Designing a helical minibinder against a HIT domain-containing protein

A site built largely from loops poses an awkward chemical problem. On this HIT domain-containing protein, aromatic rings and prolines lie among charged side chains and backbone polar groups, and a binder has to cover that mixture while compensating for the water it displaces. The candidate here is a helical minibinder of 93 residues. All structures and binding effects below are computed, not measured.

Target sequence, possibly a single domain of the protein: MAESVPKCLFCDIYQNKTEPIFYENEHFYARFDNFPASPGHCEIVSKRHVVSFFELTAEEAPFLLEANKEAKKIIDEKFHPDAYNIGVNDGEAAGRTIHHLHIHLIPRYSGDMENPRGGVRHIIPGKGDYTKQS

Starting binder sequence: MTREELEAEYEALAERLARVPKDATKEQFLELLEEVEAESPDPRVLAYLPNWIWKNMPEIVDDEDLLAEFRAALKRQYEAAARAREERERRRQ

Predicted structure:
């Protein structure tokens, strides 16, 4: 039990209270992103140290949905966004840098980018707007 | 703005926020909001301020007047960005 564990930001936040959280339930907590892409950008983070979204259990699944819904309510009340992108960087090739499951909840505001058509496709440069072809 | 420039803006803002007293008032945060908006056109820099307040000053985060001013400042920045895009399109014609 005294064995040292590798540092994990998201474990420390929950276990050692190193940063505030604004919501939690049995299996997840919500925190604001330290480098927000938009006002209200937050993450839904697993309490268990699990790395991949695909390692979640059936018992955990309803709590994930609940946490996202409650975080959305809180963000809606405070920031009045027009829309959301929701995503997981599952794997280093997808840009994950902290190896602990976190779901990004990214509020969107009308006018926040020139052409939002295509949504999450924009994470691949040049692949966003599927209606523009050469 | 480059990634390096954005990170420098965040560092500068974090240093300013570290000097904010625990008993800072809503009016002090409204003044800071005005300064940040005037100093940086990138909405991501402005977005850092309310996220910081939620982390460090939860009693202020529910203040509707402060929230309304954050939303108004954000709207101004997005409208300015849209106007700049329209001007660039006009010049291409």
């Amino acid at each position: 039990m005294a064995e040292s564990v590798p540092k994990c930001l998201f474990c420390d936040i929950y276990q050692n209270k190193t940063e505030p959280i604004f919501y939690e339930n049995e299996h997840f907590y919500a925190r604001f992103d330290n480098f927000p892409a938009s006002p209200g950008h937050c993450e839904i983070v697993s309490k268990r140290h699990v790395v991949s979204f695909f390692e979640l259990t059936a018992e955990e699944a309803p709590f994930l949905l609940e946490a996202n819904k409650e975080a959305k309510k809180i963000i809606d009340e405070k920031f009045h966004p027009d829309a959301y992108n929701i995503g997981v960087n599952d794997g280093e090739a997808a840009g994950r840098t902290i190896h602990h499951l976190h779901i990004h909840l990214i509020p969107r505001y009308s006018g926040d980018m020139e052409n939002p058509r295509g949504g999450v496709r924009h994470i691949i440069p040049g692949k966003g707007d599927y209606t523009k072809q050469s | 703005m480059t990634r390096e420039e954005l990170e420098a803006e965040y560092e500068a803002l974090a240093e300013r926020l570290a000097r904010v007293p625990k008993d800072a008032t809503k009016e002090q945060f409204l003044e800071l909001l005005e300064e940040v908006e005037a100093e940086s056109p990138d909405p991501r820099v402005l977005a850092y301020l309310p996220n910081w307040i939620w982390k460090n000053m939860p009693e202020i985060v529910d203040d509707e007047d402060l929230l309304a001013e954050f939303r108004a400042a954000l709207k101004r920045q997005y409208e300015a960005a849209a106007r700049a895009r329209e001007e660039r399109e006009r010049r291409r014609q």

Target residues are always labelled as such, and all others belong to the binder. Each trial is made from the best design so far and compared with it. The starting design has no reliably modelled position on the target, so its contacts are unknown.

1. R3→G removes a long, charged side chain with no known partner from helix 1. If you make this replacement, predicted binding stays about where it is. The binder still cannot be placed with confidence, and the starting design stands.

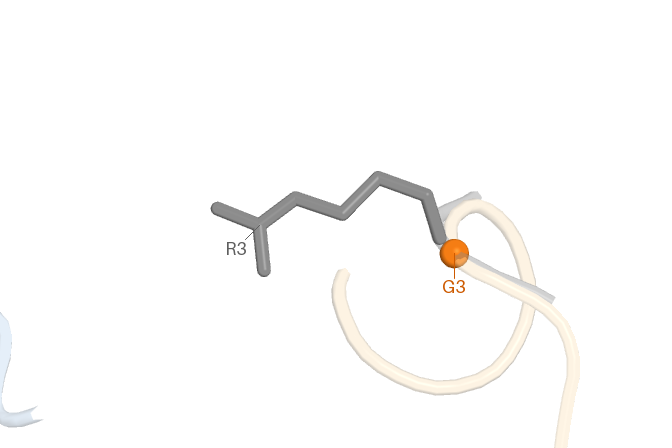
R3→G, with the old binder laid onto the new pose; close-ups show old side chains in gray, new ones in orange and target residues in blue, though none is near enough to draw here. The close-ups each come from a single predicted structure, whose polar contacts are dashed; the text follows the consensus of the predictions, so the two can differ.

2. W54→R exchanges a large aromatic in helix 3, its contacts unknown, for a positive charge. W54→R on the target: probable impairment. Neither version has a dependable pose, so contacts cannot explain the decline, and W54 stays.

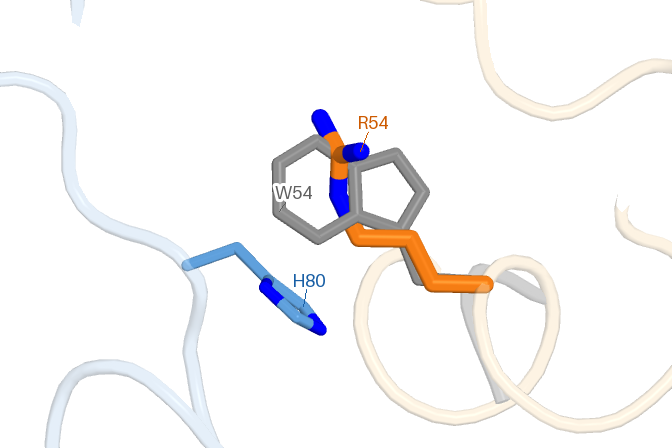
W54→R near target H80, with the old binder laid onto the new pose.

3. R3→K keeps the charge in helix 1 but swaps guanidinium for an amine. What it produces, where the target is concerned, is essentially unaltered predicted binding. The pose remains unsettled and the replacement is not kept. With glycine and lysine faring alike, this side chain seems to matter little to the starting design.

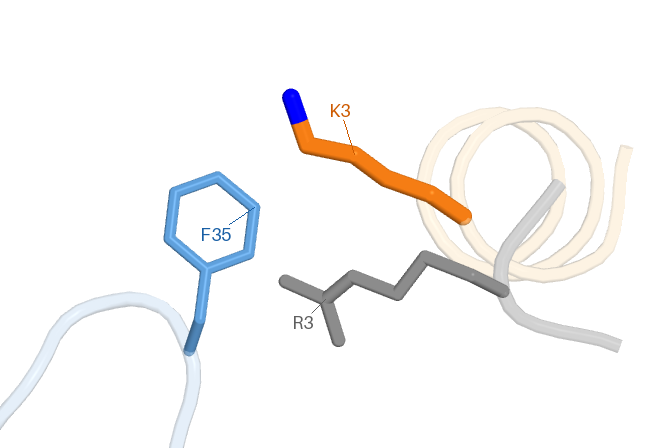
R3→K beside target F35.

4. Y10→W in helix 1, K55→R in helix 3 and R71→K in helix 4 each keep the chemical class of a residue with no assigned partner. Status of the set: predicted affinity diminished versus the best design so far. No trustworthy complex emerges to show why, and all three are dropped.

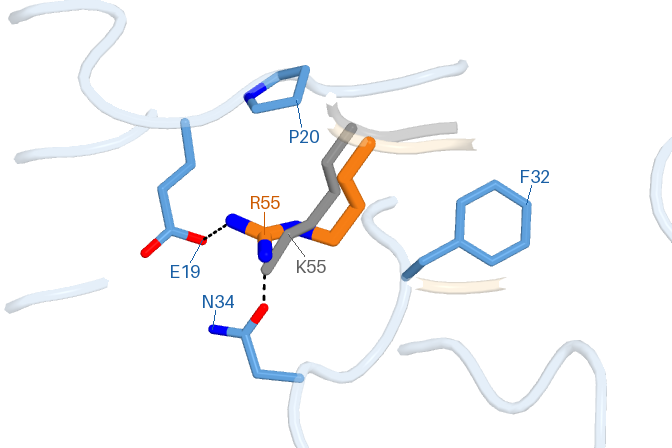
K55→R with target E19, P20, F32 and N34.

5. R71→H, Y78→I and R85→E make helix 4 less positive and remove its tyrosine at position 78, again with the original contacts unknown. If you make these replacements, binding is expected to go down. Placement is still uncertain, the cause is unresolved, and the starting design stays.

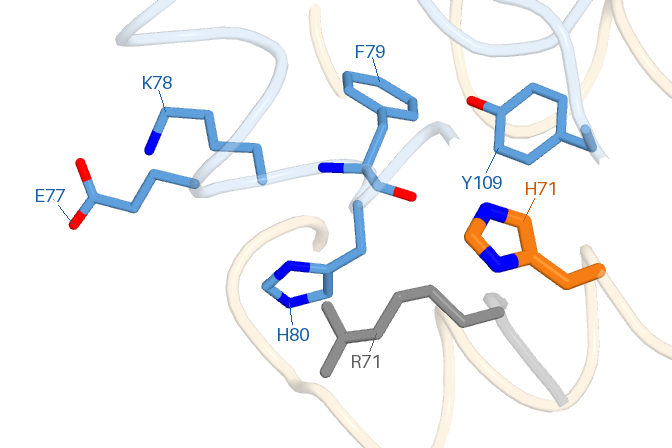
R71→H with target E77, K78, F79, H80 and Y109.

6. A47→L, N51→M and K55→M add nonpolar bulk to successive turns of helix 3, while Y78→V trims helix 4. None of the old residues has an established contact. This combination on the target: probable impairment. It yields no credible pose and is discarded, which suggests that a greasier helix face is not enough in itself.

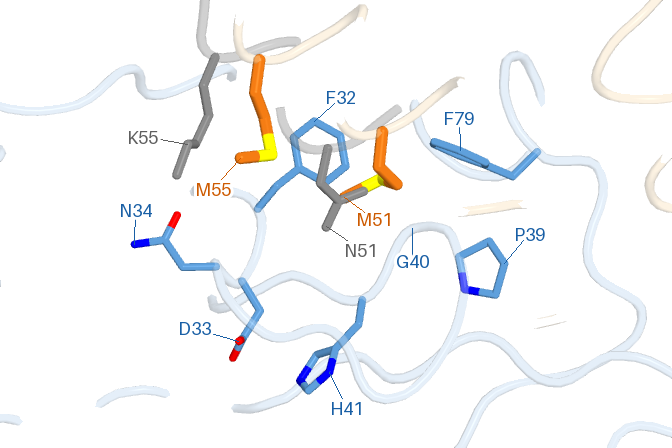
N51→M and K55→M with target F32, D33, N34, P39, G40, H41 and F79.

7. A47→Q and N51→V in helix 3 accompany D62→H in the following loop and E89→P in helix 4, all at positions with undefined contacts. What they produce is weaker predicted binding, and none is kept. Proline could disturb the end of the helix, but without a reliable complex that is only a guess.

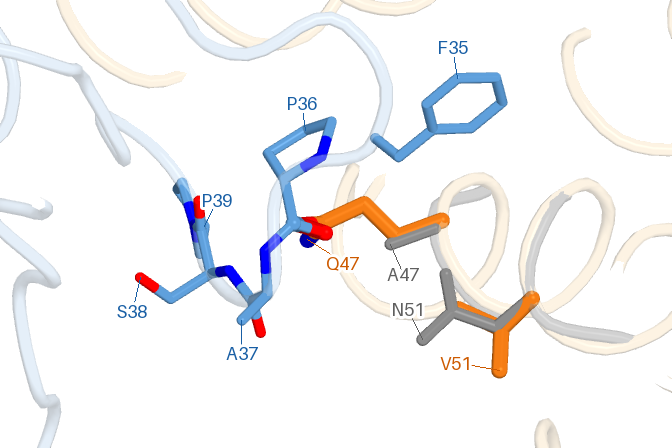
N51→V and A47→Q with target F35 through P39, the old binder laid onto the new pose.

8. A47→V alone puts a branched side chain in place of a helix 3 methyl group whose neighbours are unknown. Status of A47→V: predicted affinity roughly retained. The binder still finds no definite seat, and A47 stays.

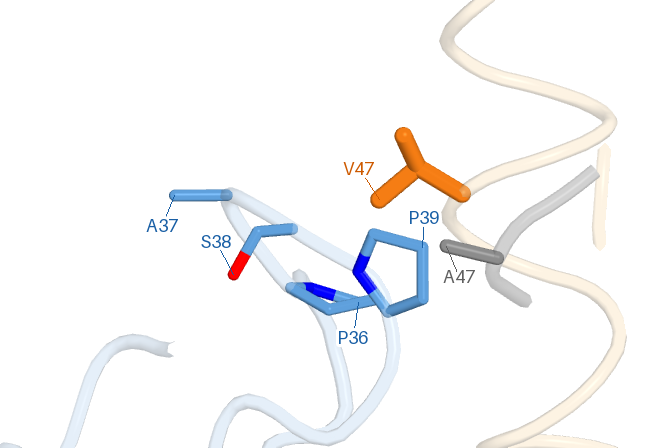
A47→V with target P36, A37, S38 and P39.

9. P50→G, I53→L and W54→V rework helix 3, and E86→R reverses a charge in helix 4. The old residues have no assignable contacts. If you make these four replacements, predicted binding goes up sharply, and this becomes the best design so far.

A confident pose now appears. V54 nestles against target F32, K78 and F79, G50 just grazes target F79, and R86 forms a salt bridge with target E114. L53 has no persistent contact. Valine plausibly fits beside the two target rings where tryptophan is too bulky, and removing proline may let helix 3 settle differently. The four arrive together, so none can take the credit alone.

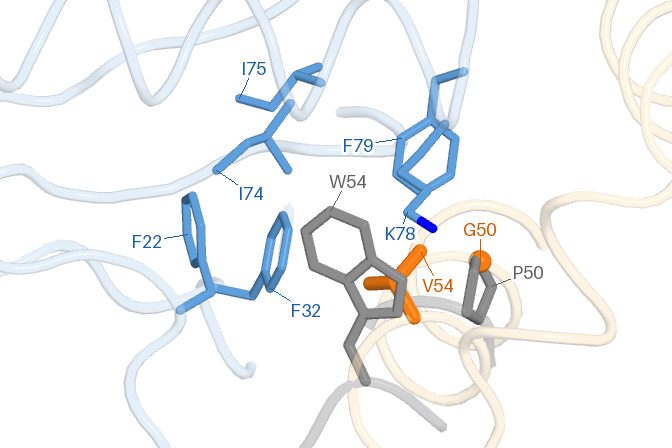
W54→V and P50→G with target F22, F32, I74, I75, K78 and F79.

10. L53→I and K55→A in helix 3 come with M57→N and V61→E in the loop. Beforehand, K55 lies against target F32 and hydrogen-bonds to target N34, V61 touches target K78, and the other two make no lasting contact. These replacements on the target: probable impairment, so they are set aside.

A55 still reaches target F32 but has no hydrogen bond, and E61 loses touch with the target. Also lost are the salt bridge from D62 to target K78 and the hydrogen bond from N51 to the target D33 backbone. L67 trades target H80 for target K78, and R71 gains contacts with target K78 and F79. The losses may outweigh those gains.

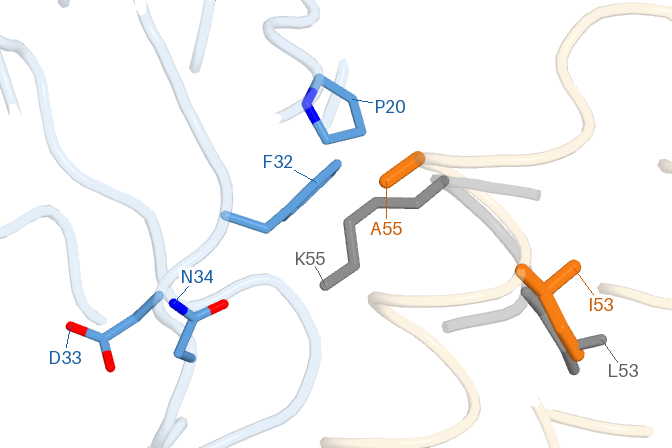
K55→A and L53→I with target P20, F32, D33 and N34.

11. E7→M, V54→W, L67→H and Y78→R span helices 1, 3 and 4. E7 rests on target F35, and V54 on target F32, K78 and F79. L67 meets target F79 and H80, while Y78 covers target Y109, G111 and D112. What the set produces is much weaker predicted binding. The defined pose disappears and the variant is rejected. Renewed crowding at position 54 is a reasonable suspect, although three other contact residues change with it.

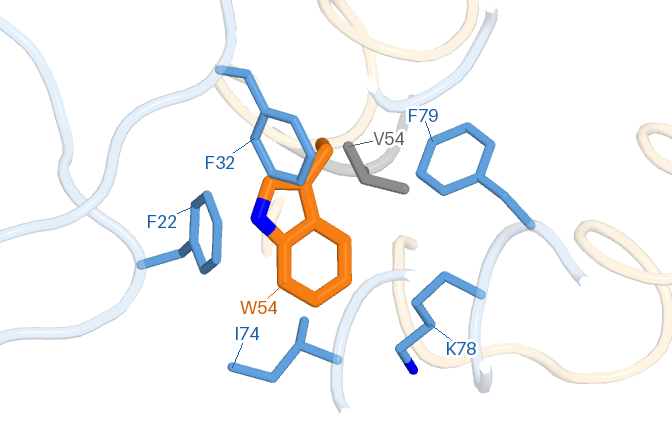
V54→W with target F22, F32, I74, K78 and F79.

12. V54→D and V61→E introduce acids, alongside Y78→M and R85→Y in helix 4. V54 and Y78 have the contacts just described, V61 touches target K78, and R85 only brushes target E114. Status of the set: predicted affinity greatly diminished. The binder can no longer be placed reliably, and nothing is kept. Burying aspartate against two phenylalanines would be costly, even with a lysine nearby, but this trial does not isolate that effect.

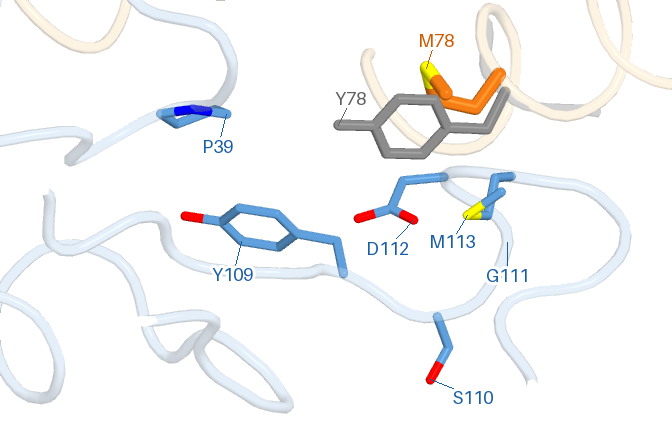
Y78→M with target P39 and Y109 through M113, the variant laid onto the earlier design's pose.

13. E7→Q neutralizes the helix 1 residue that rests on target F35. If you make this replacement, predicted binding more or less stays put. Q7 lies on the same ring, suggesting that the contact depends on the shape the two side chains share more than on charge. E7 is retained.

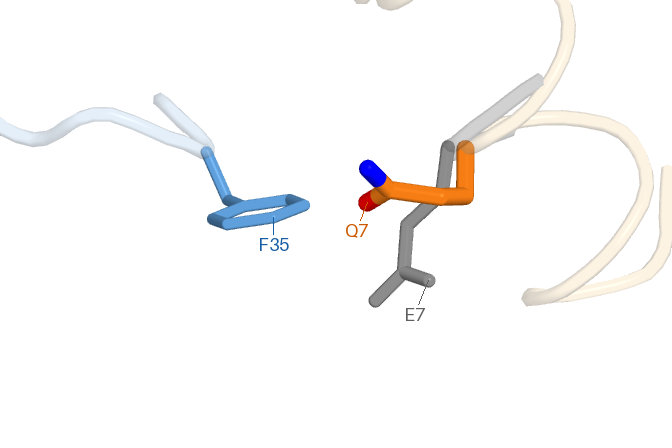
E7→Q beside target F35.

14. K55→L puts a branched hydrocarbon in helix 3, where lysine touches target F32 and hydrogen-bonds to target N34. K55→L on the target: probable improvement, and it is carried into the best design so far.

L55 gives up the hydrogen bond but contacts both target P20 and F32. Helix 1 gains contacts too, R3 with target F35 and Y10 with target P36. N51 loses its contact with target P36 and its hydrogen bonds to the backbone of target D33 and H41. This gain belongs to a single replacement, probably because leucine covers the proline and phenylalanine rings without having to draw a charge out of water.

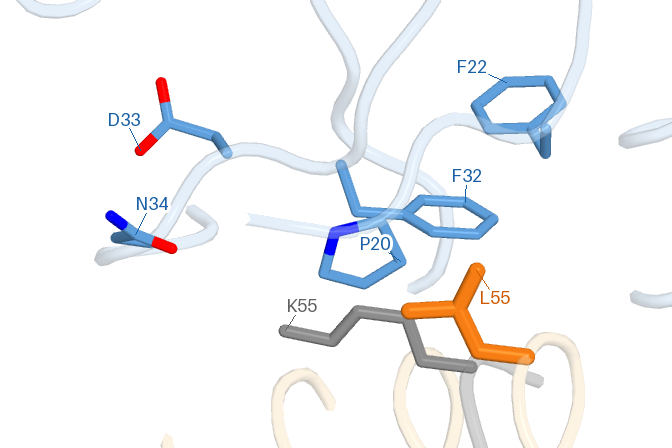
K55→L with target P20, F22, F32, D33 and N34.

15. Y10→I, V61→L and F70→Y alter helix 1, the loop and helix 4. Y10 touches target F35 and P36, V61 touches target K78, and F70 lies against target P39 and F79. What the trio produces is tighter predicted binding, and all three enter the best design so far.

I10 keeps only target F35, L61 shifts to target F79, and Y70 retains both partners. Elsewhere, R44 meets target A37, Y48 meets target P36, and the P58 backbone hydrogen-bonds to target K78. R3 leaves target F35 and L67 leaves target F79. The longer reach of leucine and a small reseating of the binder may explain the gain, but the contributions cannot be separated.

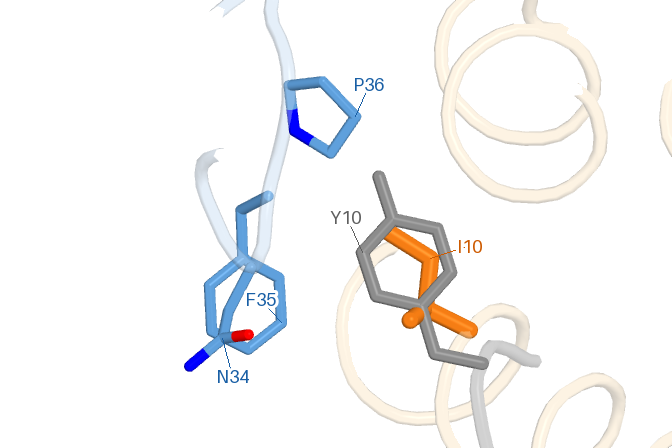
Y10→I with target N34, F35 and P36.

16. R44→I, A47→L and N51→I line helix 3 with branched hydrocarbons. R44 touches target A37, and A47 tucks against target P36, S38 and P39. N51 contacts target F32 and hydrogen-bonds to the target G40 backbone. Status of these replacements: predicted affinity severely diminished. The pose becomes unreliable and the set is dropped. Leucine may crowd the target loop, and isoleucine cannot supply the hydrogen bond of asparagine, though neither explanation is tested alone.

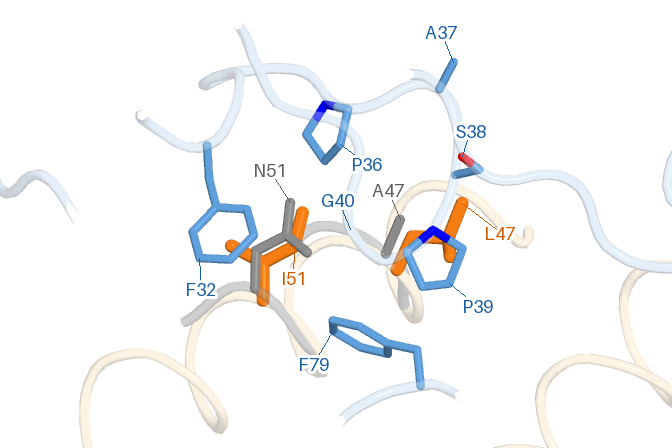
N51→I and A47→L with target F32, P36 through G40 and F79, the variant laid onto the earlier design's pose.

17. A47→L and L55→Y in helix 3 join P58→A in the loop and L74→F in helix 4. A47 sits against target P36, S38 and P39, and L55 against target P20 and F32. The P58 backbone hydrogen-bonds to target K78, and L74 touches target P39 and Y109. If you make these replacements, predicted binding goes down steeply. No dependable pose survives, and they are not adopted. Three interface side chains grow at once, so overpacking is plausible, as is a change in loop shape without the proline.

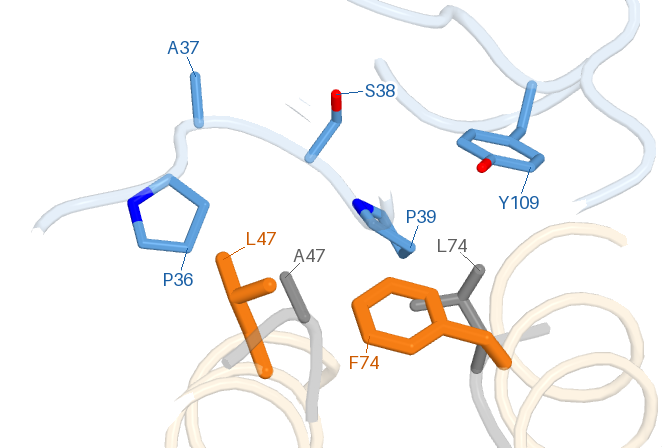
A47→L and L74→F with target P36 through P39 and Y109.

The overall best design comes from trial 15 and carries Y10→I, P50→G, I53→L, W54→V, K55→L, V61→L, F70→Y and E86→R. It has a confidently modelled interface and is predicted to bind far better than the start.

Final binder sequence: MTREELEAEIEALAERLARVPKDATKEQFLELLEEVEAESPDPRVLAYLGNWLVLNMPEILDDEDLLAEYRAALKRQYEAAARARRERERRRQ

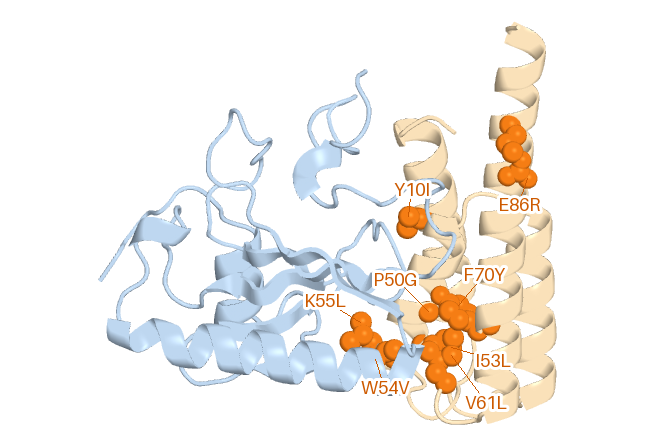
The whole final complex, with the target in pale blue, the binder in pale orange and side chains that differ from the start as orange spheres.

For this target, the predictions favor medium-sized aliphatic side chains over the patch formed by target P20, F32 and F79, supplied by V54, L55 and L61. Leucine at 55 has the most direct support. Along target P36 through P39, they favor a small A47, with R44, Y48, Y70 and L74 around it. E7 and I10 cover target F35, where glutamine at 7 serves about as well. L67 meets target H80, and Y78 spreads over target Y109, G111 and D112.

The favored design also keeps specific polar partners. N51 hydrogen-bonds to the target G40 backbone, and R71 to the backbone of target F79 and H80. D62 and the P58 backbone both engage target K78, and in the final model it is R85 that forms the salt bridge with target E114.

The predictions argue against tryptophan or a charge at 54, an acid at 61, and added bulk at 47 combined with enlarging other contact residues or removing N51. Most of these cautions come from grouped replacements, so they are less certain for any one position. Overall, the models favor nonpolar side chains sized to the target's rings, with polar groups kept where its backbone and charges need partners.